# Side-chain swaps in a nanobody against VPS28

The target is the N-terminal domain of vacuolar protein sorting-associated protein 28 (VPS28) from Dictyostelium discoideum.

Target sequence: KSQNSFQNIKEVKLFNNNIEREMYENLAELYSIIKVTEHLEKAYIRDDVSPKDYTTACSKLIAQFKSSQTLLKDQVSNVGQFMKDYDLNCKAAFDRLVIKGFPSTLEH

Starting nanobody, numbered sequentially rather than by an antibody scheme: EVQLVESGGGLVKPGGSLRLSCAASGFDISKNFMFWFRQAPGKEREFVSAILSSSSTEYADSVKGRFTISRDNAKNSLYLQMNSLRAEDTAVYYCVTLALASSNAGLYWGQGTLVTVSS

Backbone model:
């Protein structure tokens, strides 16, 4: 950092801009995965989606959630706190994604 | 393949109206969950509205009474009617589907359309 201040300034600026943009996009994806999962869970409870379609969609959302957590491991250590910070009142999604980790149709 | 193409964004004065369109291909919007999300510069992505396969609709509190989601199954298109627009509605608006069919299941996004609300 102090070795080449001109080069370090350029690299820090580029990394900060790219890192911030990528982080922002990853946070936005986590937000949307949680919100969409909440809609799917409620639809399943209301019989607005078949068990087969629910299982397929839910499994995909869980996989996307796990990928999103990996990308955000340094920024989001607690998904529950993330949800509070972003005003995500998504209790069904939290249970599905964070507690259970698999579709409700695969429970005993 | 799933494709979503938004249109209808633009510059509008506060209090004005815009109608966003989303042309869907590769799947049947009537059998899937459809969403509008938005993202203002430097802010988090935000849920705006949903229309489910059952035709049930949901809205974020910030847009209730001003925005209306709808779809035209014959045209395989999703719409968002935005009335009484405010400066805080300025954002890129995304058409989003949670595709339910096993061959295409998953969350898919359009490229977005910019709405700017400014005097």

All structures and outcomes described here are a model's predictions, unverified by measurement.

## p.Phe33Ile and p.Leu107Ile

Introducing p.Phe33Ile and p.Leu107Ile is predicted to lower binding to the target. In the binder's CDR1, Phe33 lies against target Leu40 and Ala43, while the smaller isoleucine reaches only Leu40. In CDR3, Ile107 keeps leucine's contact with target Val36 and adds target Ile33 and Leu61. Either swap could be responsible for the decline. The starting design remains the parent, meaning the best design so far, from which each mutant is made.

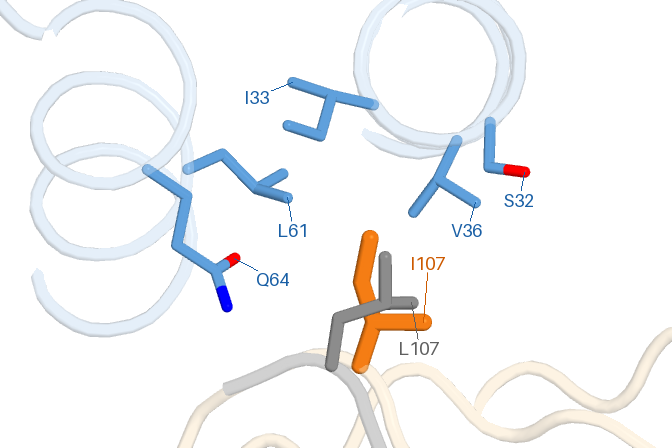
The p.Leu107Ile swap near target Ile33, Val36 and Leu61, with the old side chain gray, the new one orange and target residues blue. These views use one predicted model apiece and draw its polar contacts as dashes; the text counts only contacts that most of the models share.

## p.Phe33Ile and p.Ala105Val

Introduced into the binder, p.Phe33Ile and p.Ala105Val give a predicted affinity that is severely compromised. The pair removes the ring beside target Leu40 and Ala43 and enlarges the CDR3 side chain resting on target Thr56. The model cannot place this mutant reliably, so there are no new contacts to explain the loss.

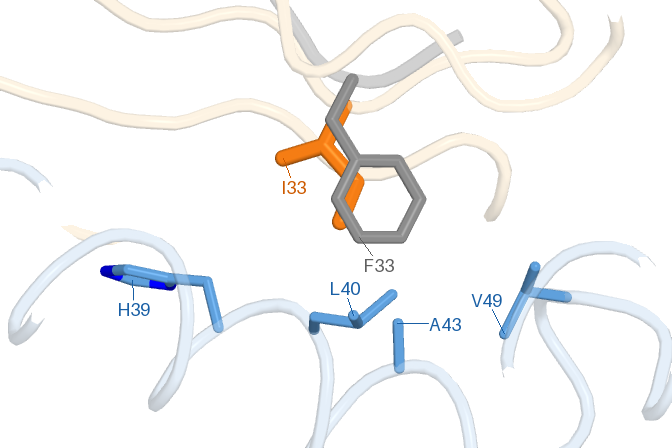
The p.Phe33Ile swap near target His39, Leu40, Ala43 and Val49.

## p.Glu58Ser, p.Leu98Met and p.Leu100Tyr

The modelled effect of p.Glu58Ser, p.Leu98Met and p.Leu100Tyr on binding: probable impairment, and a large one. The parent's Glu58 hydrogen-bonds to target His39 and forms a salt bridge with target Arg46. Its Leu98 nestles among target Val36, Leu40, Ala57 and Leu61, and its Leu100 meets target Asp53. The mutant drops a charge and reshapes two hydrophobic side chains at once, and without a trustworthy structure their effects cannot be separated.

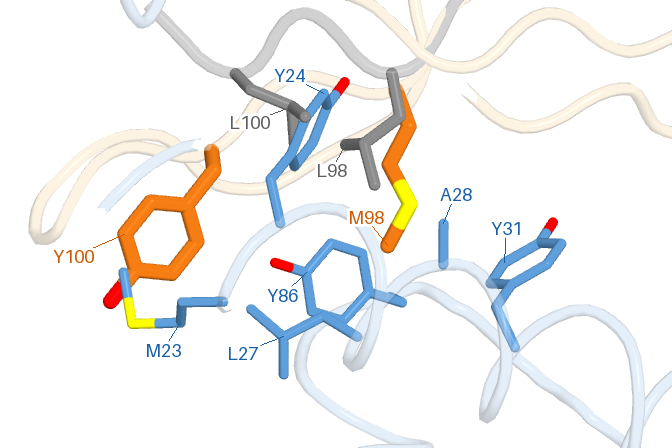
The p.Leu98Met and p.Leu100Tyr swaps, with the parent overlaid on the new pose, near target Tyr24, Ala28 and Tyr31.

## p.Ser54Lys

The p.Ser54Lys variant is expected to lose affinity for the target. In CDR2, Ser54 hydrogen-bonds to Asp48 in a target loop. Lysine still touches Asp48 but bonds to the backbone of target Asp47 instead, and binder Phe37 loses contact with target Tyr31 and Lys35. A positive charge looks attractive beside two aspartates, yet the short hydroxyl seems to fit better.

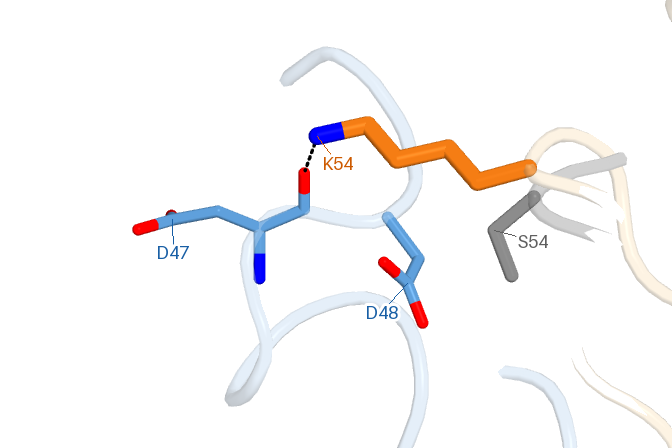
The p.Ser54Lys swap beside target Asp47 and Asp48.

## p.Phe33Ile and p.Leu52Ser

Introducing p.Phe33Ile and p.Leu52Ser is predicted to lower binding sharply. Binder Phe33 leans on target Leu40 and Ala43, while Leu52 in CDR2 only grazes target Ala43 and Arg46. Shrinking both may leave that stretch of helix poorly covered, although the mutant's placement is too uncertain to confirm this.

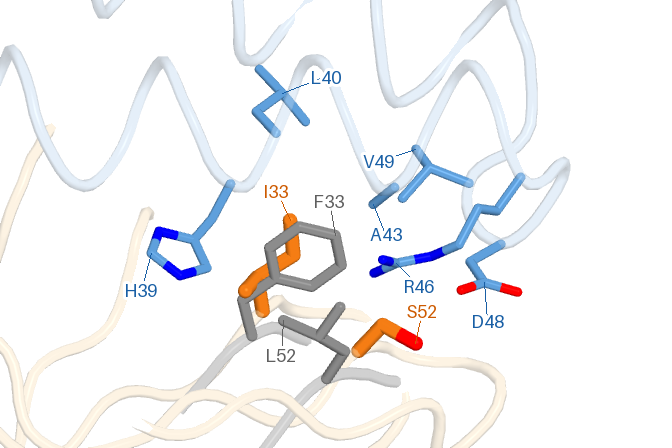
The p.Phe33Ile and p.Leu52Ser swaps near target Leu40, Ala43, Arg46 and Asp48.

## p.Phe35Gly

Introduced into the binder, p.Phe35Gly gives a computed affinity that is badly compromised. This CDR1 ring covers target Val36 and His39, and without it the model finds no dependable binding arrangement. As a lone swap, it shows that the position matters, probably because glycine leaves a cavity and loosens the backbone.

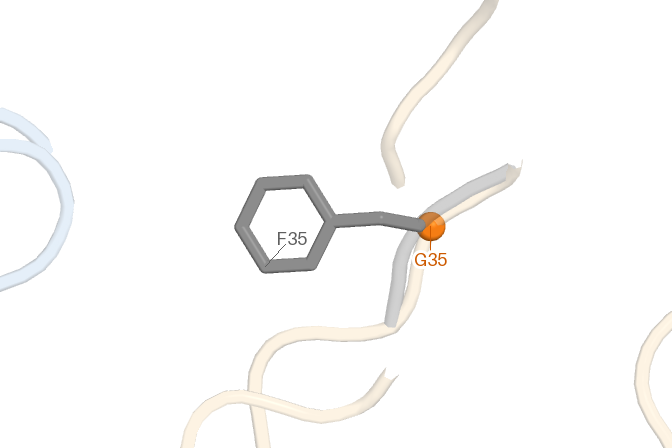
The p.Phe35Gly swap, with the parent overlaid on the new pose and no target residue near enough to draw.

## p.Leu52Trp, p.Ser53Val and p.Ser102Gln

The predicted effect of p.Leu52Trp, p.Ser53Val and p.Ser102Gln on binding: a probable wash. Binder Trp52 spreads over target His39, Ala43 and Asp48, where leucine made little contact, but Val53 gives up serine's hydrogen bond to the target Asp48 backbone. CDR3 position 102 stays peripheral. The whole binder shifts, and its Phe35 loses target His39. Gains and losses appear to cancel, and the parent stays.

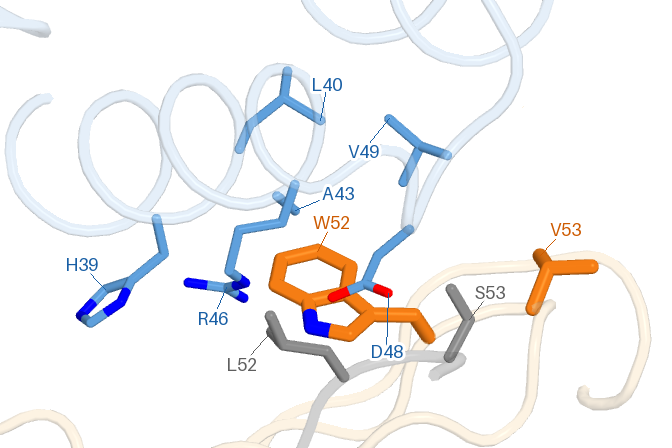
The p.Leu52Trp and p.Ser53Val swaps near target His39, Ala43 and Asp48.

## p.Phe33Val, p.Ser102Tyr and p.Ala105Asp

The variant with p.Phe33Val, p.Ser102Tyr and p.Ala105Asp is expected to lose much of its affinity. It trims the side chain facing target Leu40 and Ala43, while replacing two small residues near target Thr56 with a ring and a charge. Lost packing or a partly buried carboxylate could be costly, but no reliable complex emerges to test either idea.

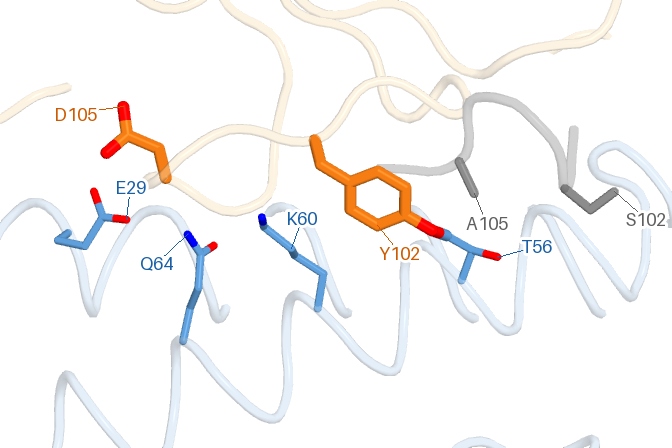
The p.Ala105Asp and p.Ser102Tyr swaps, with the parent overlaid on the new pose, near target Thr56, Lys60 and Gln64.

## p.Ala105Tyr

Introducing p.Ala105Tyr is predicted to lower binding. Alanine contacts only target Thr56, whereas tyrosine also reaches Ala57 and Lys60 on the same helix. However, binder Leu100 leaves target Asp53, and binder Glu58 fits less closely against target His39. The ring may gain its local contacts at the expense of the wider fit.

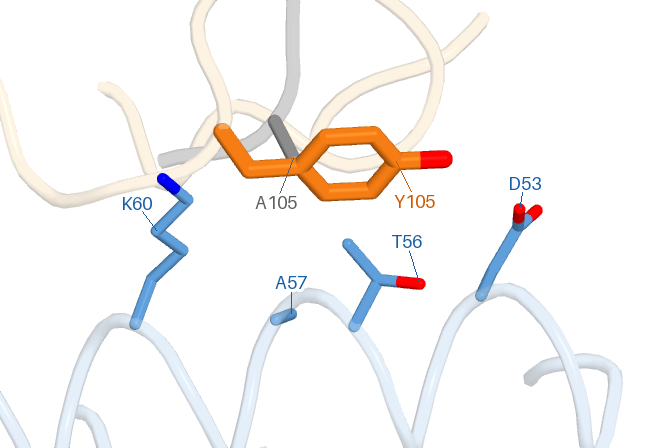
The p.Ala105Tyr swap near target Asp53, Thr56, Ala57 and Lys60.

## p.Glu58Asp

Introduced into the binder, p.Glu58Asp gives a predicted affinity that is improved. The CDR2 acid becomes one methylene shorter and keeps its hydrogen bond to target His39, while losing its packing against that ring and its salt bridge to target Arg46. The contacts alone do not explain the gain, though a less flexible side chain may hold the bond at lower cost. This mutant becomes the parent.

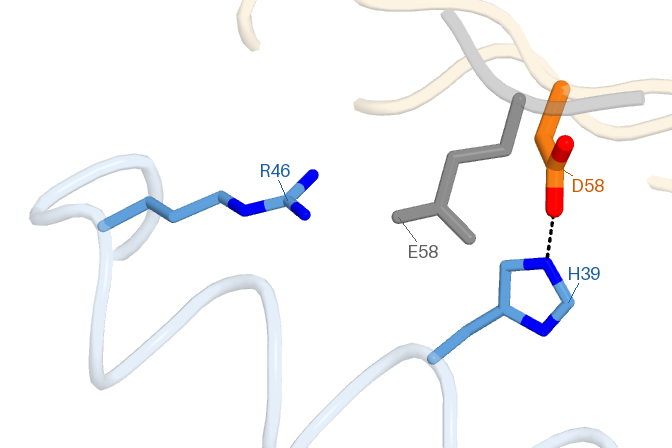
The p.Glu58Asp swap beside target His39 and Arg46.

## p.Leu52Ser, p.Ser53Val and p.Ser56Tyr

The modelled effect of p.Leu52Ser, p.Ser53Val and p.Ser56Tyr on binding: probably little change. All three CDR2 positions merely skim the target in the parent. Ser52 now hydrogen-bonds to target Asp48 and Tyr56 lies against target Arg46, while Val53 remains marginal. Binder Ser54 loses its packing against Asp48, which may offset the gains. The swaps are not kept.

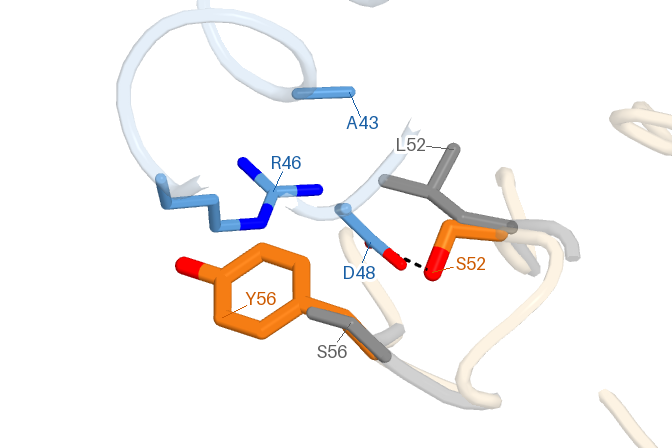
The p.Leu52Ser and p.Ser56Tyr swaps near target Ala43, Arg46 and Asp48.

## p.Phe35Met, p.Ser54His and p.Leu100His

The variant with p.Phe35Met, p.Ser54His and p.Leu100His is expected to suffer a large loss of affinity. It alters a contact in every CDR: Phe35 on target Val36 and His39, Ser54 on target Asp48, and Leu100 on target Asp53. The model cannot settle on a complex. Losing the Phe35 ring is a plausible cause, given the glycine result, but either histidine could contribute.

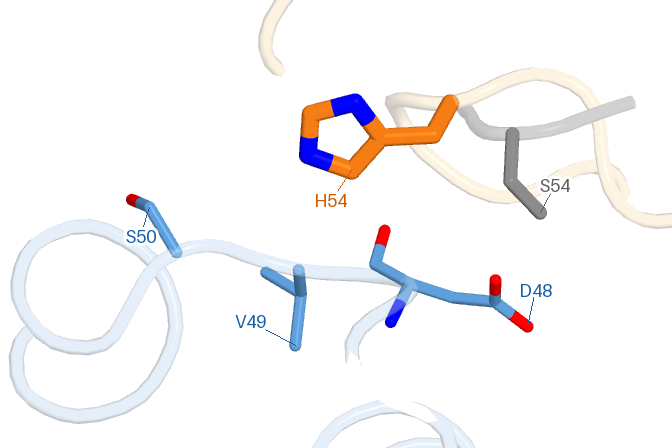
The p.Ser54His swap near target Asp48, Val49 and Ser50.

## p.Ser54Lys on the Asp58 parent

Introducing p.Ser54Lys into this parent is predicted to lower binding slightly. Lysine preserves serine's contact with target Asp48 and again bonds to the backbone of target Asp47, while binder Ser53 gains a bond to the Asp48 backbone. The added bonds bring no benefit, perhaps because pinning down a long, flexible side chain has its own cost.

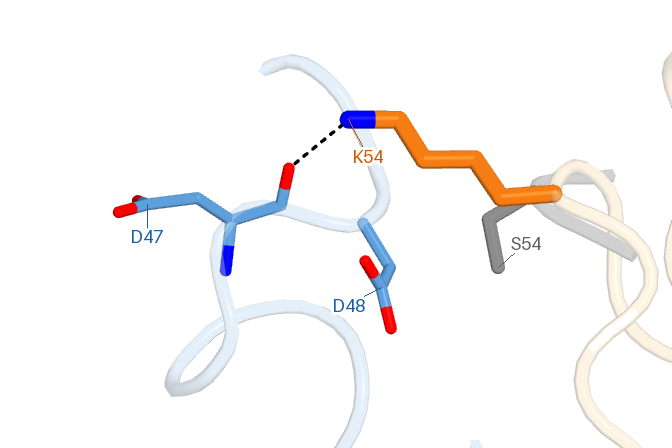
The p.Ser54Lys swap with target Asp47 and Asp48.

## p.Asp28Leu, p.Ser54Lys and p.Ala101Ser

Introduced together, p.Asp28Leu, p.Ser54Lys and p.Ala101Ser give a computed affinity that is compromised. Binder positions 28 and 101 have no lasting contact with the target before or after. Where Ser54 simply rests against target Asp48, Lys54 adds a salt bridge to it and a bond to the target Asp47 backbone. These contacts do not explain the decline, but it agrees with both earlier lysine mutants.

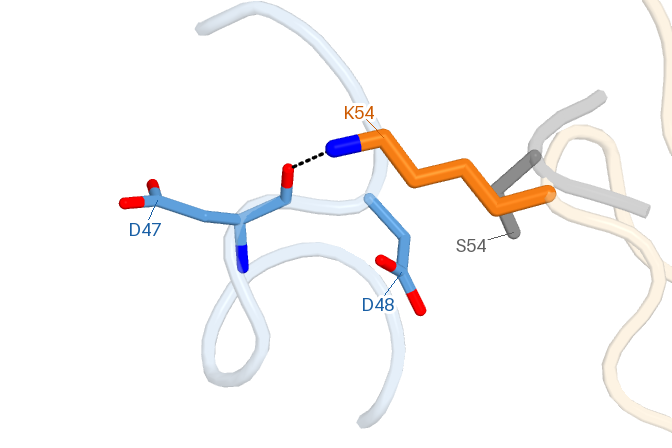
The p.Ser54Lys swap next to target Asp47 and Asp48.

## p.Phe33Ile, p.Ser53Pro and p.Ala105Val

The predicted effect of p.Phe33Ile, p.Ser53Pro and p.Ala105Val on binding: probable improvement, though slight. Binder Ile33 keeps target Leu40 and gives up Ala43, which binder Leu52 now covers. Val105 sits against target Thr56 and Ala57, where alanine made only glancing contact. Pro53, like serine, just brushes target Asp48.

Two of these swaps fared very poorly as a pair on the starting design. The difference here is Pro53, which may stiffen CDR2, together with the inherited Asp58, and either could account for the reversal. All three swaps pass into the new parent.

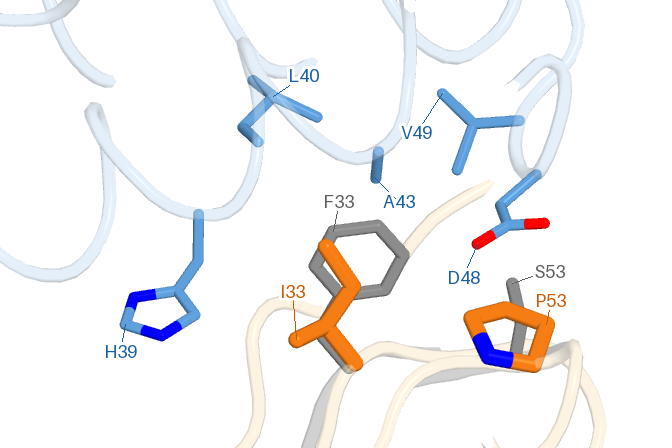
The p.Phe33Ile and p.Ser53Pro swaps near target Leu40, Ala43 and Asp48.

## p.Leu52Tyr, p.Pro53Tyr and p.Ser54His

The variant with p.Leu52Tyr, p.Pro53Tyr and p.Ser54His is expected to lose a great deal of affinity. The parent's Leu52 contacts target Ala43 and Asp48, and its Ser54 hydrogen-bonds to that aspartate. Three consecutive aromatic rings may crowd the target loop, and any stiffening from proline is gone. The mutant has no convincing docked structure against which to check this.

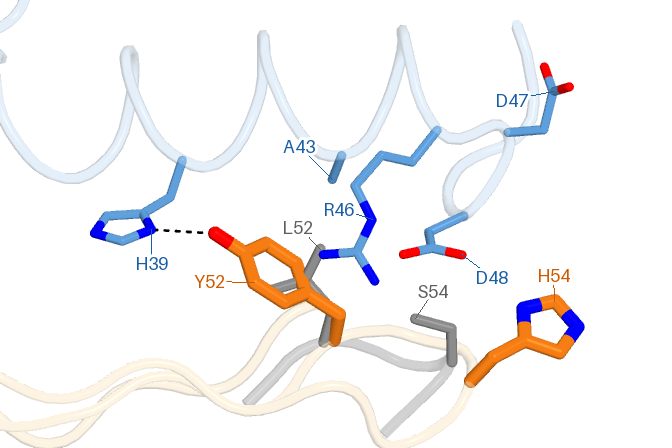
The p.Leu52Tyr and p.Ser54His swaps near target Ala43, Arg46, Asp47 and Asp48.

## p.Leu52Gln and p.Leu107Gln

Introducing p.Leu52Gln and p.Leu107Gln is predicted to lower binding. Binder Gln52 keeps target Ala43, loses Asp48 and bonds to the His39 backbone. Binder Gln107 keeps target Val36 and bonds to target Ser32, but binder Arg45 loses its own bond to that serine, and binder Phe37 parts from Val36. The new bonds may not repay the cost of taking two amides out of water.

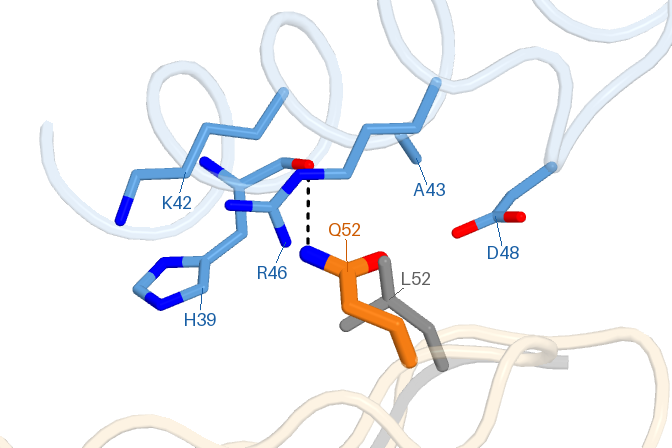
The p.Leu52Gln swap near target His39, Ala43 and Asp48.

## p.Leu52Ser and p.Ser56Tyr

Introduced into the binder, p.Leu52Ser and p.Ser56Tyr give a predicted affinity that is improved. Ser52 trades leucine's packing for a hydrogen bond to target Asp48, and the backbone of binder Ser54 adds another. Tyr56 replaces a hydrogen bond to target Arg46 with a ring lying against it. Small donors suit a carboxylate, and an aromatic face suits arginine.

The same pair made little difference alongside Val53 on an earlier parent, so its benefit seems to depend on its surroundings, possibly Pro53. Both swaps are carried forward.

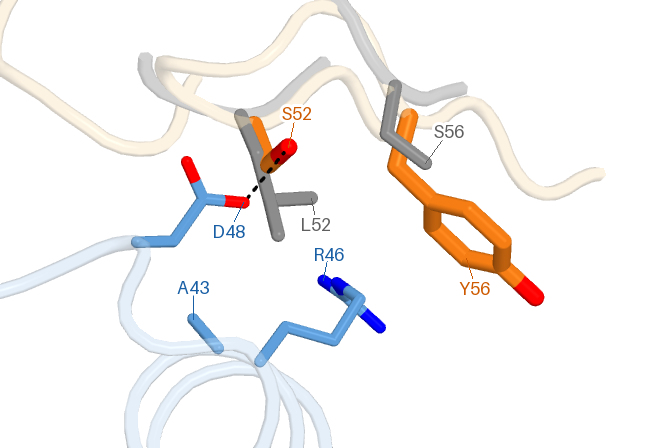
The p.Leu52Ser and p.Ser56Tyr swaps beside target Ala43, Arg46 and Asp48.

## p.Asp28Lys, p.Val105Ala and p.Leu107Ile

The modelled effect of p.Asp28Lys, p.Val105Ala and p.Leu107Ile on binding: a probable small improvement. Binder position 28 still makes no stable contact. Restoring Ala105 loosens contact with target Thr56 and Ala57 and loses a backbone hydrogen bond to target Lys60, while binder Leu100 regains target Asp53. Ile107 extends leucine's contact with target Val36 to target Ile33 and Leu61. That fuller hydrophobic fit may help, but it also appears in the unsuccessful first mutant and is never tested alone. All three swaps are kept.

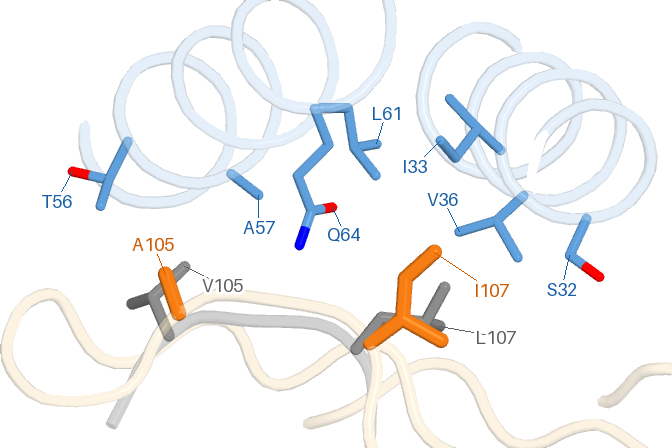
The p.Leu107Ile and p.Val105Ala swaps near target Ile33, Val36, Thr56, Ala57 and Leu61.

## The resulting design

The best design overall is: EVQLVESGGGLVKPGGSLRLSCAASGFKISKNIMFWFRQAPGKEREFVSAISPSSYTDYADSVKGRFTISRDNAKNSLYLQMNSLRAEDTAVYYCVTLALASSNAGIYWGQGTLVTVSS

It carries p.Asp28Lys, p.Phe33Ile, p.Leu52Ser, p.Ser53Pro, p.Ser56Tyr, p.Glu58Asp and p.Leu107Ile. Its predicted binding is far better than that of the starting nanobody, and its interface is modelled with confidence.

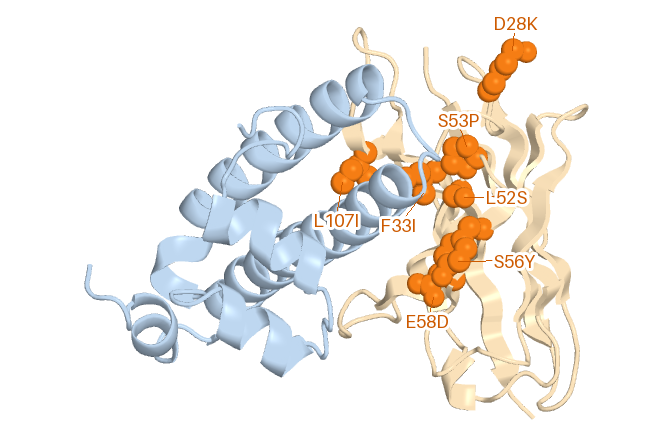
The whole final complex, with the target pale blue, the binder pale orange and side chains that differ from the start as orange spheres.

## What VPS28 wants from a binder

The predictions favor hydrophobic cover for the target's helices. Binder Phe35, with framework Phe37 and Phe47, spans target Tyr31, Lys35, Val36 and His39. Binder Ile33, Leu98 and Ile107 provide aliphatic packing around target Val36, Leu40 and Leu61, while binder Leu100 reaches target Val49 and Asp53.

In CDR2, they favor short polar side chains: serines at 52 and 54, flanking Pro53, to hydrogen-bond with target Asp48, and aspartate at 58 for target His39. Binder Tyr56 adds a ring against target Arg46. Only p.Glu58Asp shows a benefit on its own, so the other swaps are best treated as combinations that depend on their parent.

The predictions argue against removing the binder's Phe35 ring, placing lysine at 54 or tyrosine at 105, filling 52 to 54 with aromatic rings, or pairing glutamines at 52 and 107. They favor side chains that fit without disturbing neighbouring contacts over those that simply touch more of the target.